# Review of a minibinder against a Bacillota FAD-binding oxidoreductase

The target was an FAD-binding oxidoreductase from Bacillota.

Target sequence: MILDLRGSTLEQIREYLASLGGTVLPDGSVSGPGWTARLEPGEHRAFGAVWPRVVVTLTGDPDAVAHAARGLRLRAMRGGG

Starting binder: PSQAEIDREERRLDRAYRRALRAAKRNGGAVREFARVTTLVFRFFARVYARRSLARLLRKFARNVAGHPRLQRELRRAYRRVLRELQ

Predicted complex (target, then binder):
């Protein structure tokens, strides 16, 4: 499963994944209960500005991945939609 | 909404915002349209991005309107309006 998250920094995304039970590994990925997240930082251009962008690739048990993805989206999109 | 739908809406709003900003800088009569579109962009961010991103958006938008006091006032007004809607 791939999530394209905009508006959050790499450090913020790692904090969100840690709050979902993740442990940041030496290679910068995050390992959690039944899931692993690979993080690709980048930039997003919109509205005359540059925004942090993180592409998250979740792999592992389908149910664990779905749960982690749902939790990550909620943490990244507080108060919005 | 799907990522593709969000991306299409973002591109539409980005184009509208850039047009409205350019027009308002050239013509004081276009300030109302700038205010309207700016409010729509803040609402979009509140719906699609993390709420803390609204303050970051305000700071970036403030740079776009530097030297334009009327646009600066409308920008802050739009931000406060959307913050009230979220409460």
């Amino acid at each position: 499963m791939i999530l394209d998250l905009r508006g959050s920094t790499l450090e913020q995304i790692r904090e969100y994944l840690a709050s979902l039970g993740g442990t940041v590994l030496p290679d910068g990925s995050v390992s959690g209960p039944g899931w692993t997240a690979r993080l690709e930082p980048g930039e997003h251009r919109a509205f005359g500005a540059v925004w942090p962008r993180v592409v998250v690739t979740l792999t592992g048990d389908p149910d664990a991945v779905a749960h982690a993805a749902r939790g990550l989206r909620l943490r990244a999109m507080r108060g919005g939609g | 909404p799907s990522q593709a739908e969000i991306d299409r809406e973002e591109r539409r709003l980005d184009r509208a915002y850039r047009r409205a900003l350019r027009a308002a800088k050239r013509n004081g009569g276009a300030v109302r349209e700038f205010a309207r579109v700016t409010t729509l962009v803040f609402r979009f961010f509140a719906r699609v991005y993390a709420r803390r991103s609204l303050a970051r958006l305000l700071r970036k938008f403030a740079r776009n309107v530097a030297g334009h006091p009327r646009l600066q006032r409308e920008l802050r007004r739009a931000y406060r309006r959307v913050l009230r809607e979220l409460q």

All structures and binding outcomes here were predicted by computer, and none was measured.

## Step 1: L13M

L13M left the binder about equal in predicted potency to the template, the best design so far and here the starting one. Leucine on the binder's first helix rested against target F47, and methionine did likewise, so either hydrophobic side chain seemed adequate beside that ring. The change was not kept.

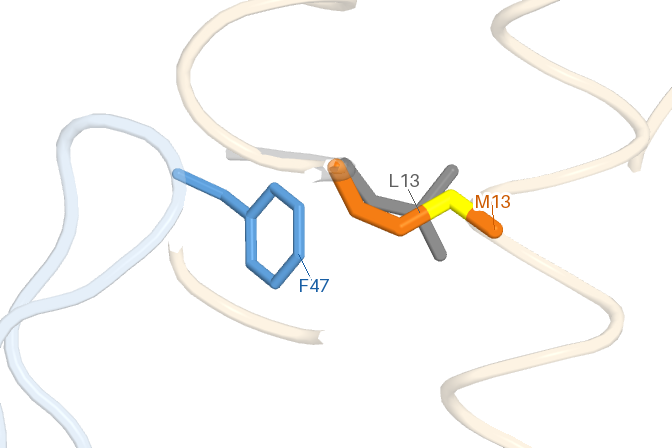
L13M beside target F47, with the old side chain in gray, the new one in orange and the target in blue. Only one of the repeated predictions is pictured each time, with dashes for its possible hydrogen bonds; the text follows the consensus of the predictions, so the two can differ.

## Step 2: R47H/F61M/L86I

R47H/F61M/L86I brought no real shift from the template in predicted binding and was set aside. Binder position 47 grazed target M77 with either residue, and position 86 had no lasting contact. Binder F61 had lain against target F47, which methionine hardly reached. New hydrogen bonds from binder S53 and R56 to the backbone of target G80 and G81 may have offset that loss.

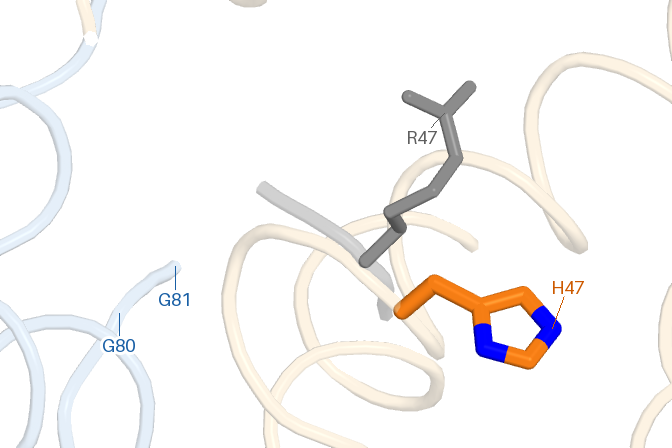
R47H, shown with target G80 and G81.

## Step 3: V48M

The V48M variant, modelled with the target, seemed to bind no differently, and the template stood. Valine at the end of the binder's second helix only brushed target M77, and methionine found no stable partner. Binder Y17 also left target F47, at no apparent cost.

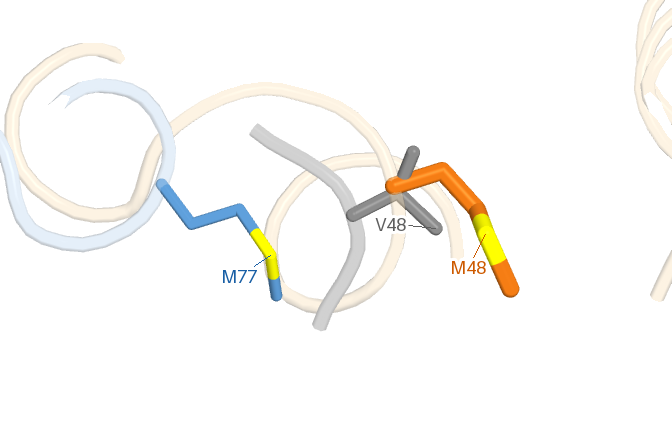
V48M, shown with target M77.

## Step 4: D14P/F45M/N64L

D14P/F45M/N64L left predicted binding much as it was and was not carried forward. Binder D14 had touched target A46 and F47 and hydrogen-bonded to the F47 backbone, whereas proline only leaned on F47. Methionine at binder position 45 still reached target F47 and W51, and L64 lost the asparagine's faint contacts. Binder F44 moved against target F47 and binder K60 bonded to the target G48 backbone, possibly compensating for lost packing.

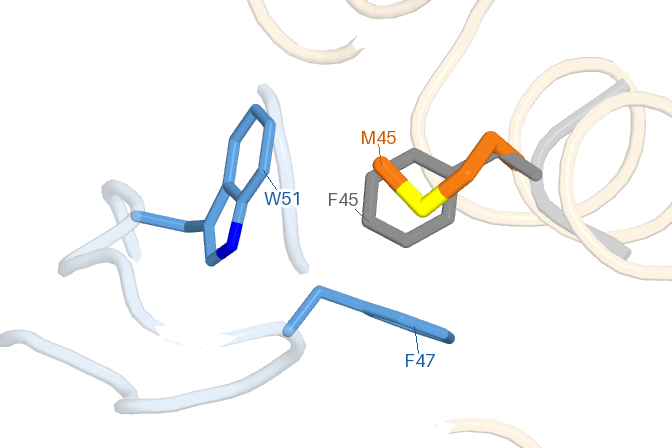
F45M, shown with target F47 and W51.

## Step 5: D14I/V41M/R47I

Once D14I/V41M/R47I was made, the predicted interaction was severely undermined, so the template stayed. Binder D14 and V41 had both met target F47, while binder R47 was peripheral. The variant could not be placed reliably on the target, leaving no new contacts to interpret, and this step alone could not assign blame.

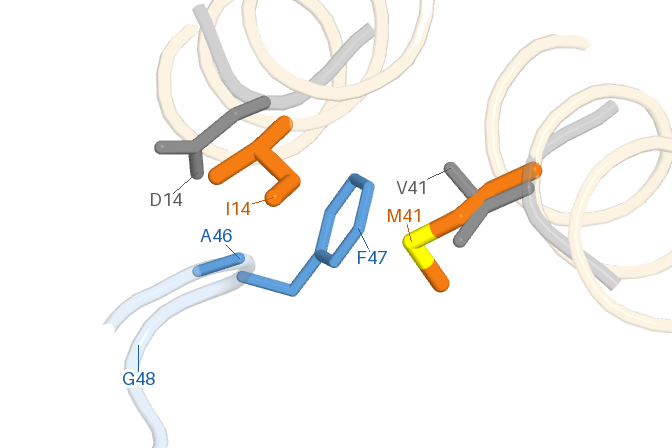
D14I and V41M, with the variant laid onto the template's pose near target A46, F47 and G48.

## Step 6: E10F/A46H/S53L

E10F/A46H/S53L gave a binder expected to be about as potent as the template and was dropped. Binder E10 had formed a salt bridge with target R6 and a hydrogen bond to H44. Phenylalanine could make neither, but lay across target H44, A46 and F47. Binder D7 and Y49 also left target R6, binder L53 reached target G80, and binder H46 stayed clear of the interface. Added nonpolar contact may have balanced the polar losses.

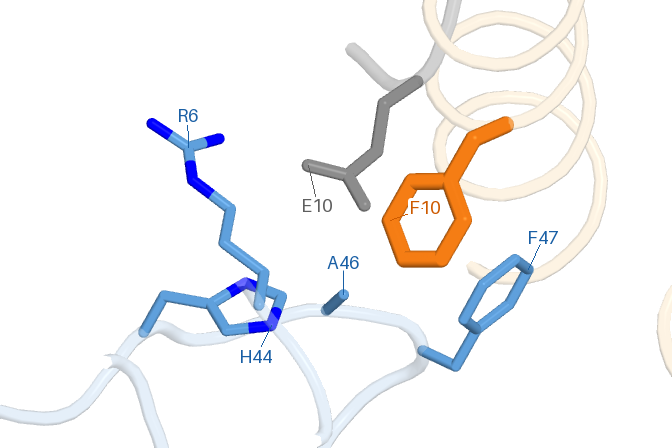
E10F, shown with target R6, H44, A46 and F47.

## Step 7: L13W/F45W/F61Y

L13W/F45W/F61Y was a predicted regression from the template and was discarded. Each original residue had touched target F47, and binder F45 also met target W51. The variant had no trustworthy bound arrangement. Enlarging these side chains together may have crowded the space for target F47, but no single change was isolated.

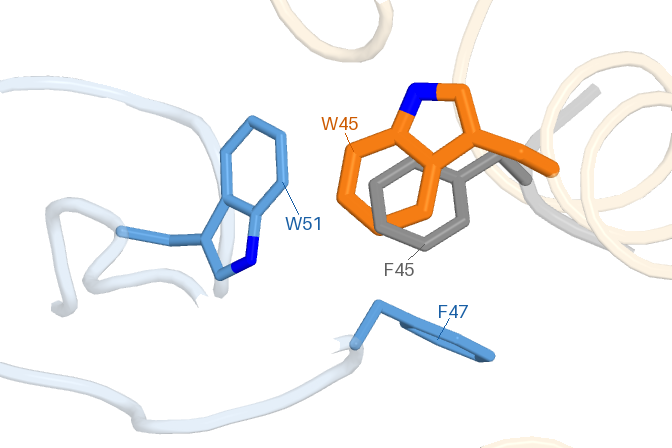
F45W, shown with target F47 and W51.

## Step 8: S53T

The S53T variant, modelled in the complex, appeared to be a stronger binder and became the template. Serine on the binder's third helix had only skimmed target G7, while threonine settled against both G7 and W51. Its extra methyl group plausibly filled a small gap there. Binder K60 meanwhile moved from target A49 and W51 to G48, and binder R51 came near the similarly charged target R78.

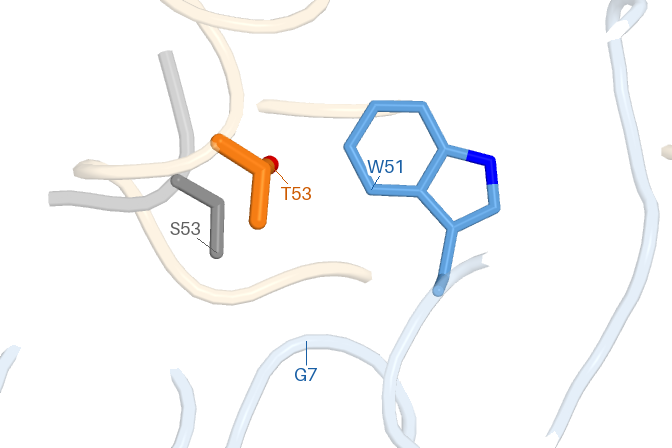
S53T, shown with target G7 and W51.

## Step 9: V41M

V41M greatly weakened predicted binding and was rejected. Methionine on the binder's second helix still touched target F47, as valine had, but the binder shifted. Its Q3 left target D4, its E10 left target A46, and its Y49 lost a hydrogen bond to target H44. The longer side chain probably did not fit beside target F47, which also made it a suspect in step 5.

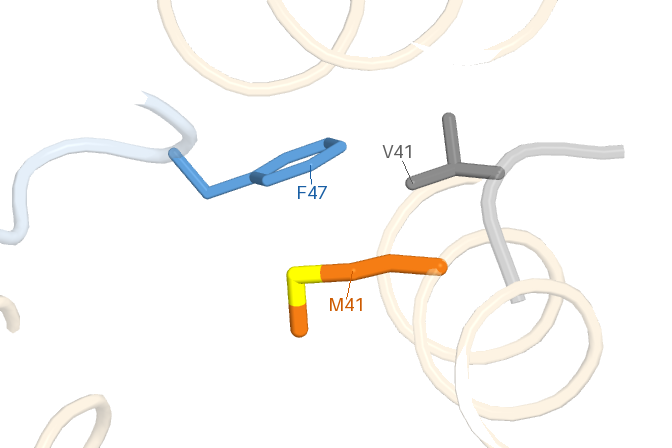
V41M, shown with target F47.

## Step 10: R52Y

With R52Y in place, the computed interaction was undermined, and the template was retained. Arginine near the start of the binder's third helix had hydrogen-bonded to target S8, Q12 and the G79 backbone. Tyrosine lost these bonds and made only glancing contact with target R78. A rigid ring seemed poorly suited to reaching such scattered polar groups.

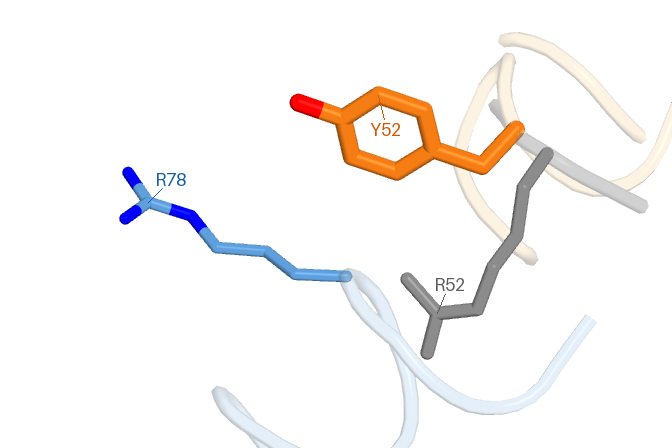
R52Y near target R78, with the old binder laid onto the new pose.

## Step 11: F45L

F45L rendered the binder less potent than the template in the prediction and was not kept. Binder F45 had spanned target F47 and W51, but leucine reached only W51, and the arrival of binder F44 at target F47 did not make up for it. Methionine had kept both partners in step 4, suggesting that reach mattered more here than aromatic character.

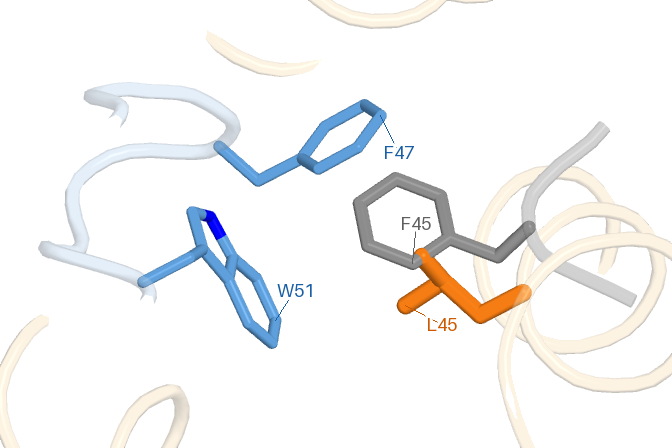
F45L, shown with target F47 and W51.

## Step 12: R56E

R56E fell behind the template in modelled binding and was set aside. Binder R56 had lain along target W51 and donated a hydrogen bond to the target V50 backbone. Glutamate kept the tryptophan contact but could not donate to a backbone carbonyl. That loss was a likely cause, although the reversed charge may also have contributed.

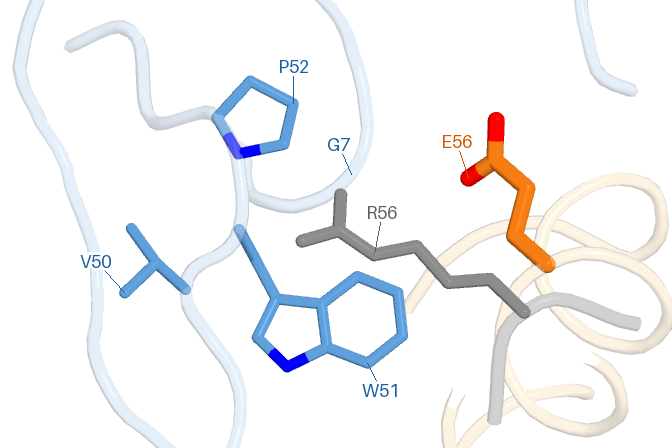
R56E, shown with target G7, V50, W51 and P52.

## Step 13: A50T

The modelled A50T variant was seemingly a weaker binder, so the template held. Alanine in the binder's loop had sat lightly between target R6, G7 and S8 and target A76 and M77. Threonine pressed on target M77 and R78 and made a main-chain hydrogen bond with M77. However, the binder shifted, and its E10 lost packing with target H44 and A46. The added bulk may have pushed the rest of the interface out of place.

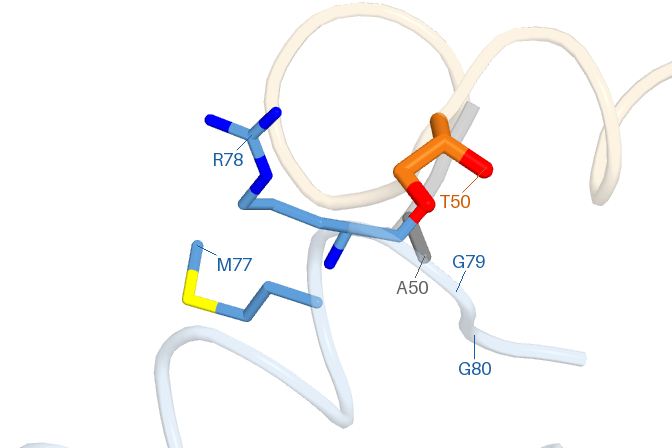
A50T near target M77, R78, G79 and G80, with the old binder laid onto the new pose.

## Step 14: Y49F

Y49F sharply weakened computed binding and was rejected. Tyrosine in the binder's loop had contacted target R6 and W51 and hydrogen-bonded to H44. Phenylalanine lay against target R6 and G7, losing both H44 and W51, and binder R51 lost its main-chain bond to target M77. Since only a hydroxyl was removed, that group probably helped anchor the ring and its loop.

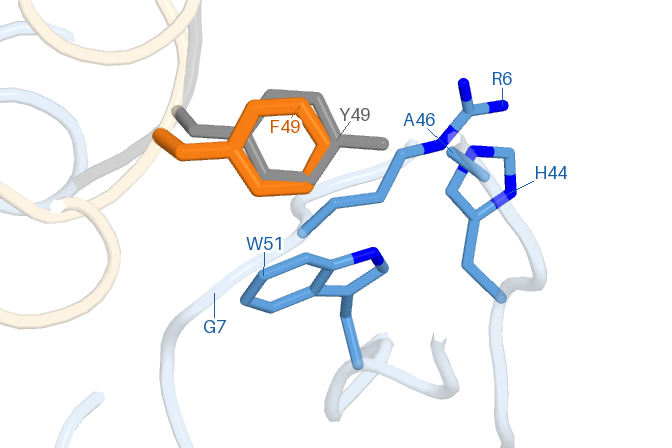
Y49F, shown with target R6, G7, H44, A46 and W51.

## Step 15: V48N

Once V48N was made, the predicted interaction was greatly strengthened, and this variant, still carrying S53T, became the template. Asparagine, like valine, scarcely met target M77, so its own contacts did not explain the gain. Nearby, binder A50 gained a main-chain hydrogen bond with target R6 and closed against G7, while binder E10 left target F47. Asparagine often suits the turn at a helix end, and it may have shaped the loop in a way that valine and methionine did not.

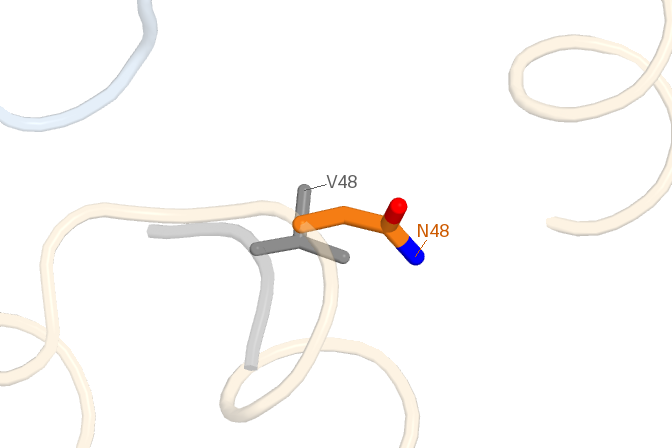
V48N, with no target residue near enough to be drawn.

## Step 16: L40P

L40P was predicted to make the binder far less potent than the template and was discarded. Neither residue had a persistent target contact, so the interface offered no explanation. Proline lacks a backbone amide hydrogen and probably disrupted the binder's second helix, which presented V41 and F45 to the target.

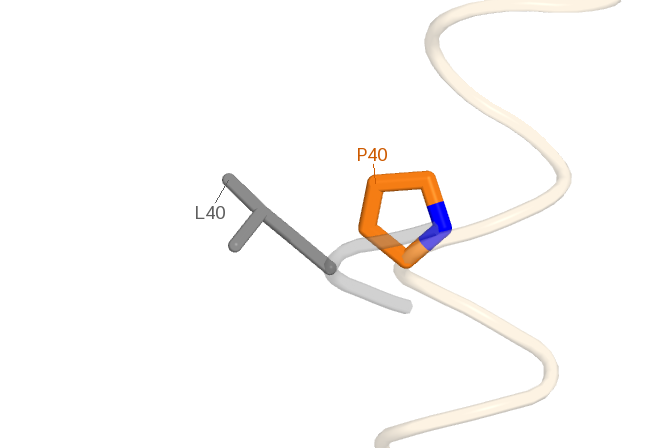
L40P, with no target residue close enough to appear.

## Step 17: V41T/R52Q/T53S

V41T/R52Q/T53S was a predicted improvement on the template and replaced it. Binder T41, close to valine in shape, stayed against target F47. Binder Q52 kept the arginine's hydrogen bonds to target Q12 and the G7 backbone but gave up those to S8, Y16 and G79. The restored binder S53 touched target W51 without packing against G7, and binder R51 came to rest on target R78. These contacts did not clearly explain the gain, and no change could be credited alone.

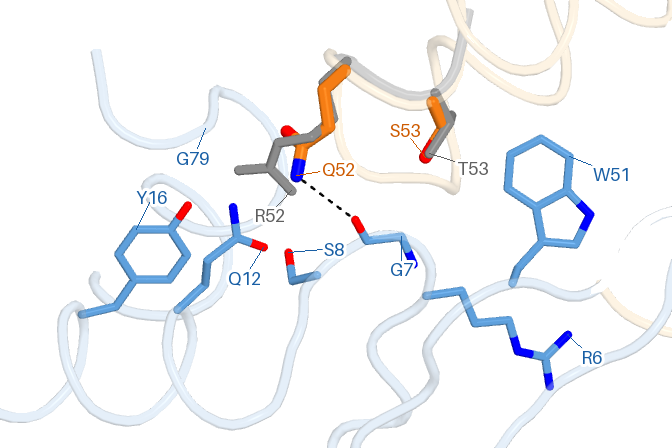
R52Q and T53S, shown with target R6, G7, S8, Q12, Y16, W51 and G79.

## Step 18: A50Q

The A50Q variant, modelled with the target, appeared to bind more weakly and was not adopted. Glutamine kept the alanine's main-chain bond to target R6 and its contact with G7, and also reached A76 and G79. Binder Q52, however, lost its hydrogen bonds to target G7 and Q12. As with threonine, a larger residue here seemed to gain local contact at the expense of interactions elsewhere.

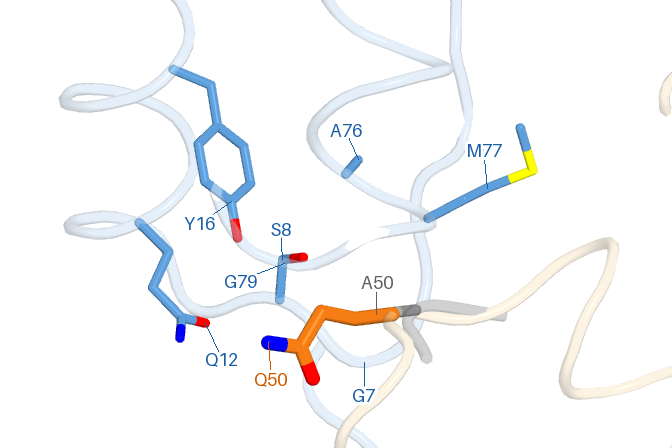
A50Q, shown with target G7, S8, Q12, Y16, A76, M77 and G79.

## The design with V41T/V48N/R52Q

The best design overall came from step 17 and was predicted to bind far better than the start, with a confidently modelled interface. It carried V41T/V48N/R52Q, position 53 having returned to serine.

Final binder: PSQAEIDREERRLDRAYRRALRAAKRNGGAVREFARVTTLTFRFFARNYARQSLARLLRKFARNVAGHPRLQRELRRAYRRVLRELQ

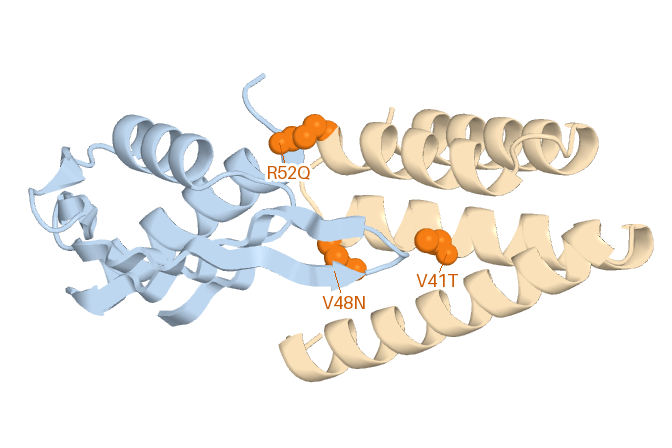
The whole final complex, with the target in pale blue, the binder in pale orange and side chains that differ from the start as orange spheres.

## What the target wanted from a binder

The predictions favored a close, mostly hydrophobic fit around target F47, supplied by binder L13, Y17, T41, F45 and F61, with D14 bonding to its backbone. Binder position 41 suited a small branched residue, valine or threonine, and position 45 needed enough reach to span target F47 and W51. Binder S53, R56 and L57 also lined target W51, with R56 bonding to the target V50 backbone.

Around the binder's loop, the predictions favored asparagine at 48, tyrosine at 49 to bond with target H44, alanine at 50 and a flexible polar residue at 52 to reach target Q12. Binder D7 and E10 paired with target R6, although one combined variant lost those salt bridges without a predicted penalty.

The changes to avoid, on this computed evidence, were added bulk at binder positions 41 and 50, leucine at 45, loss of the hydroxyl at 49, tyrosine at 52, glutamate at 56, proline within the second helix, and enlarging several residues around target F47 at once.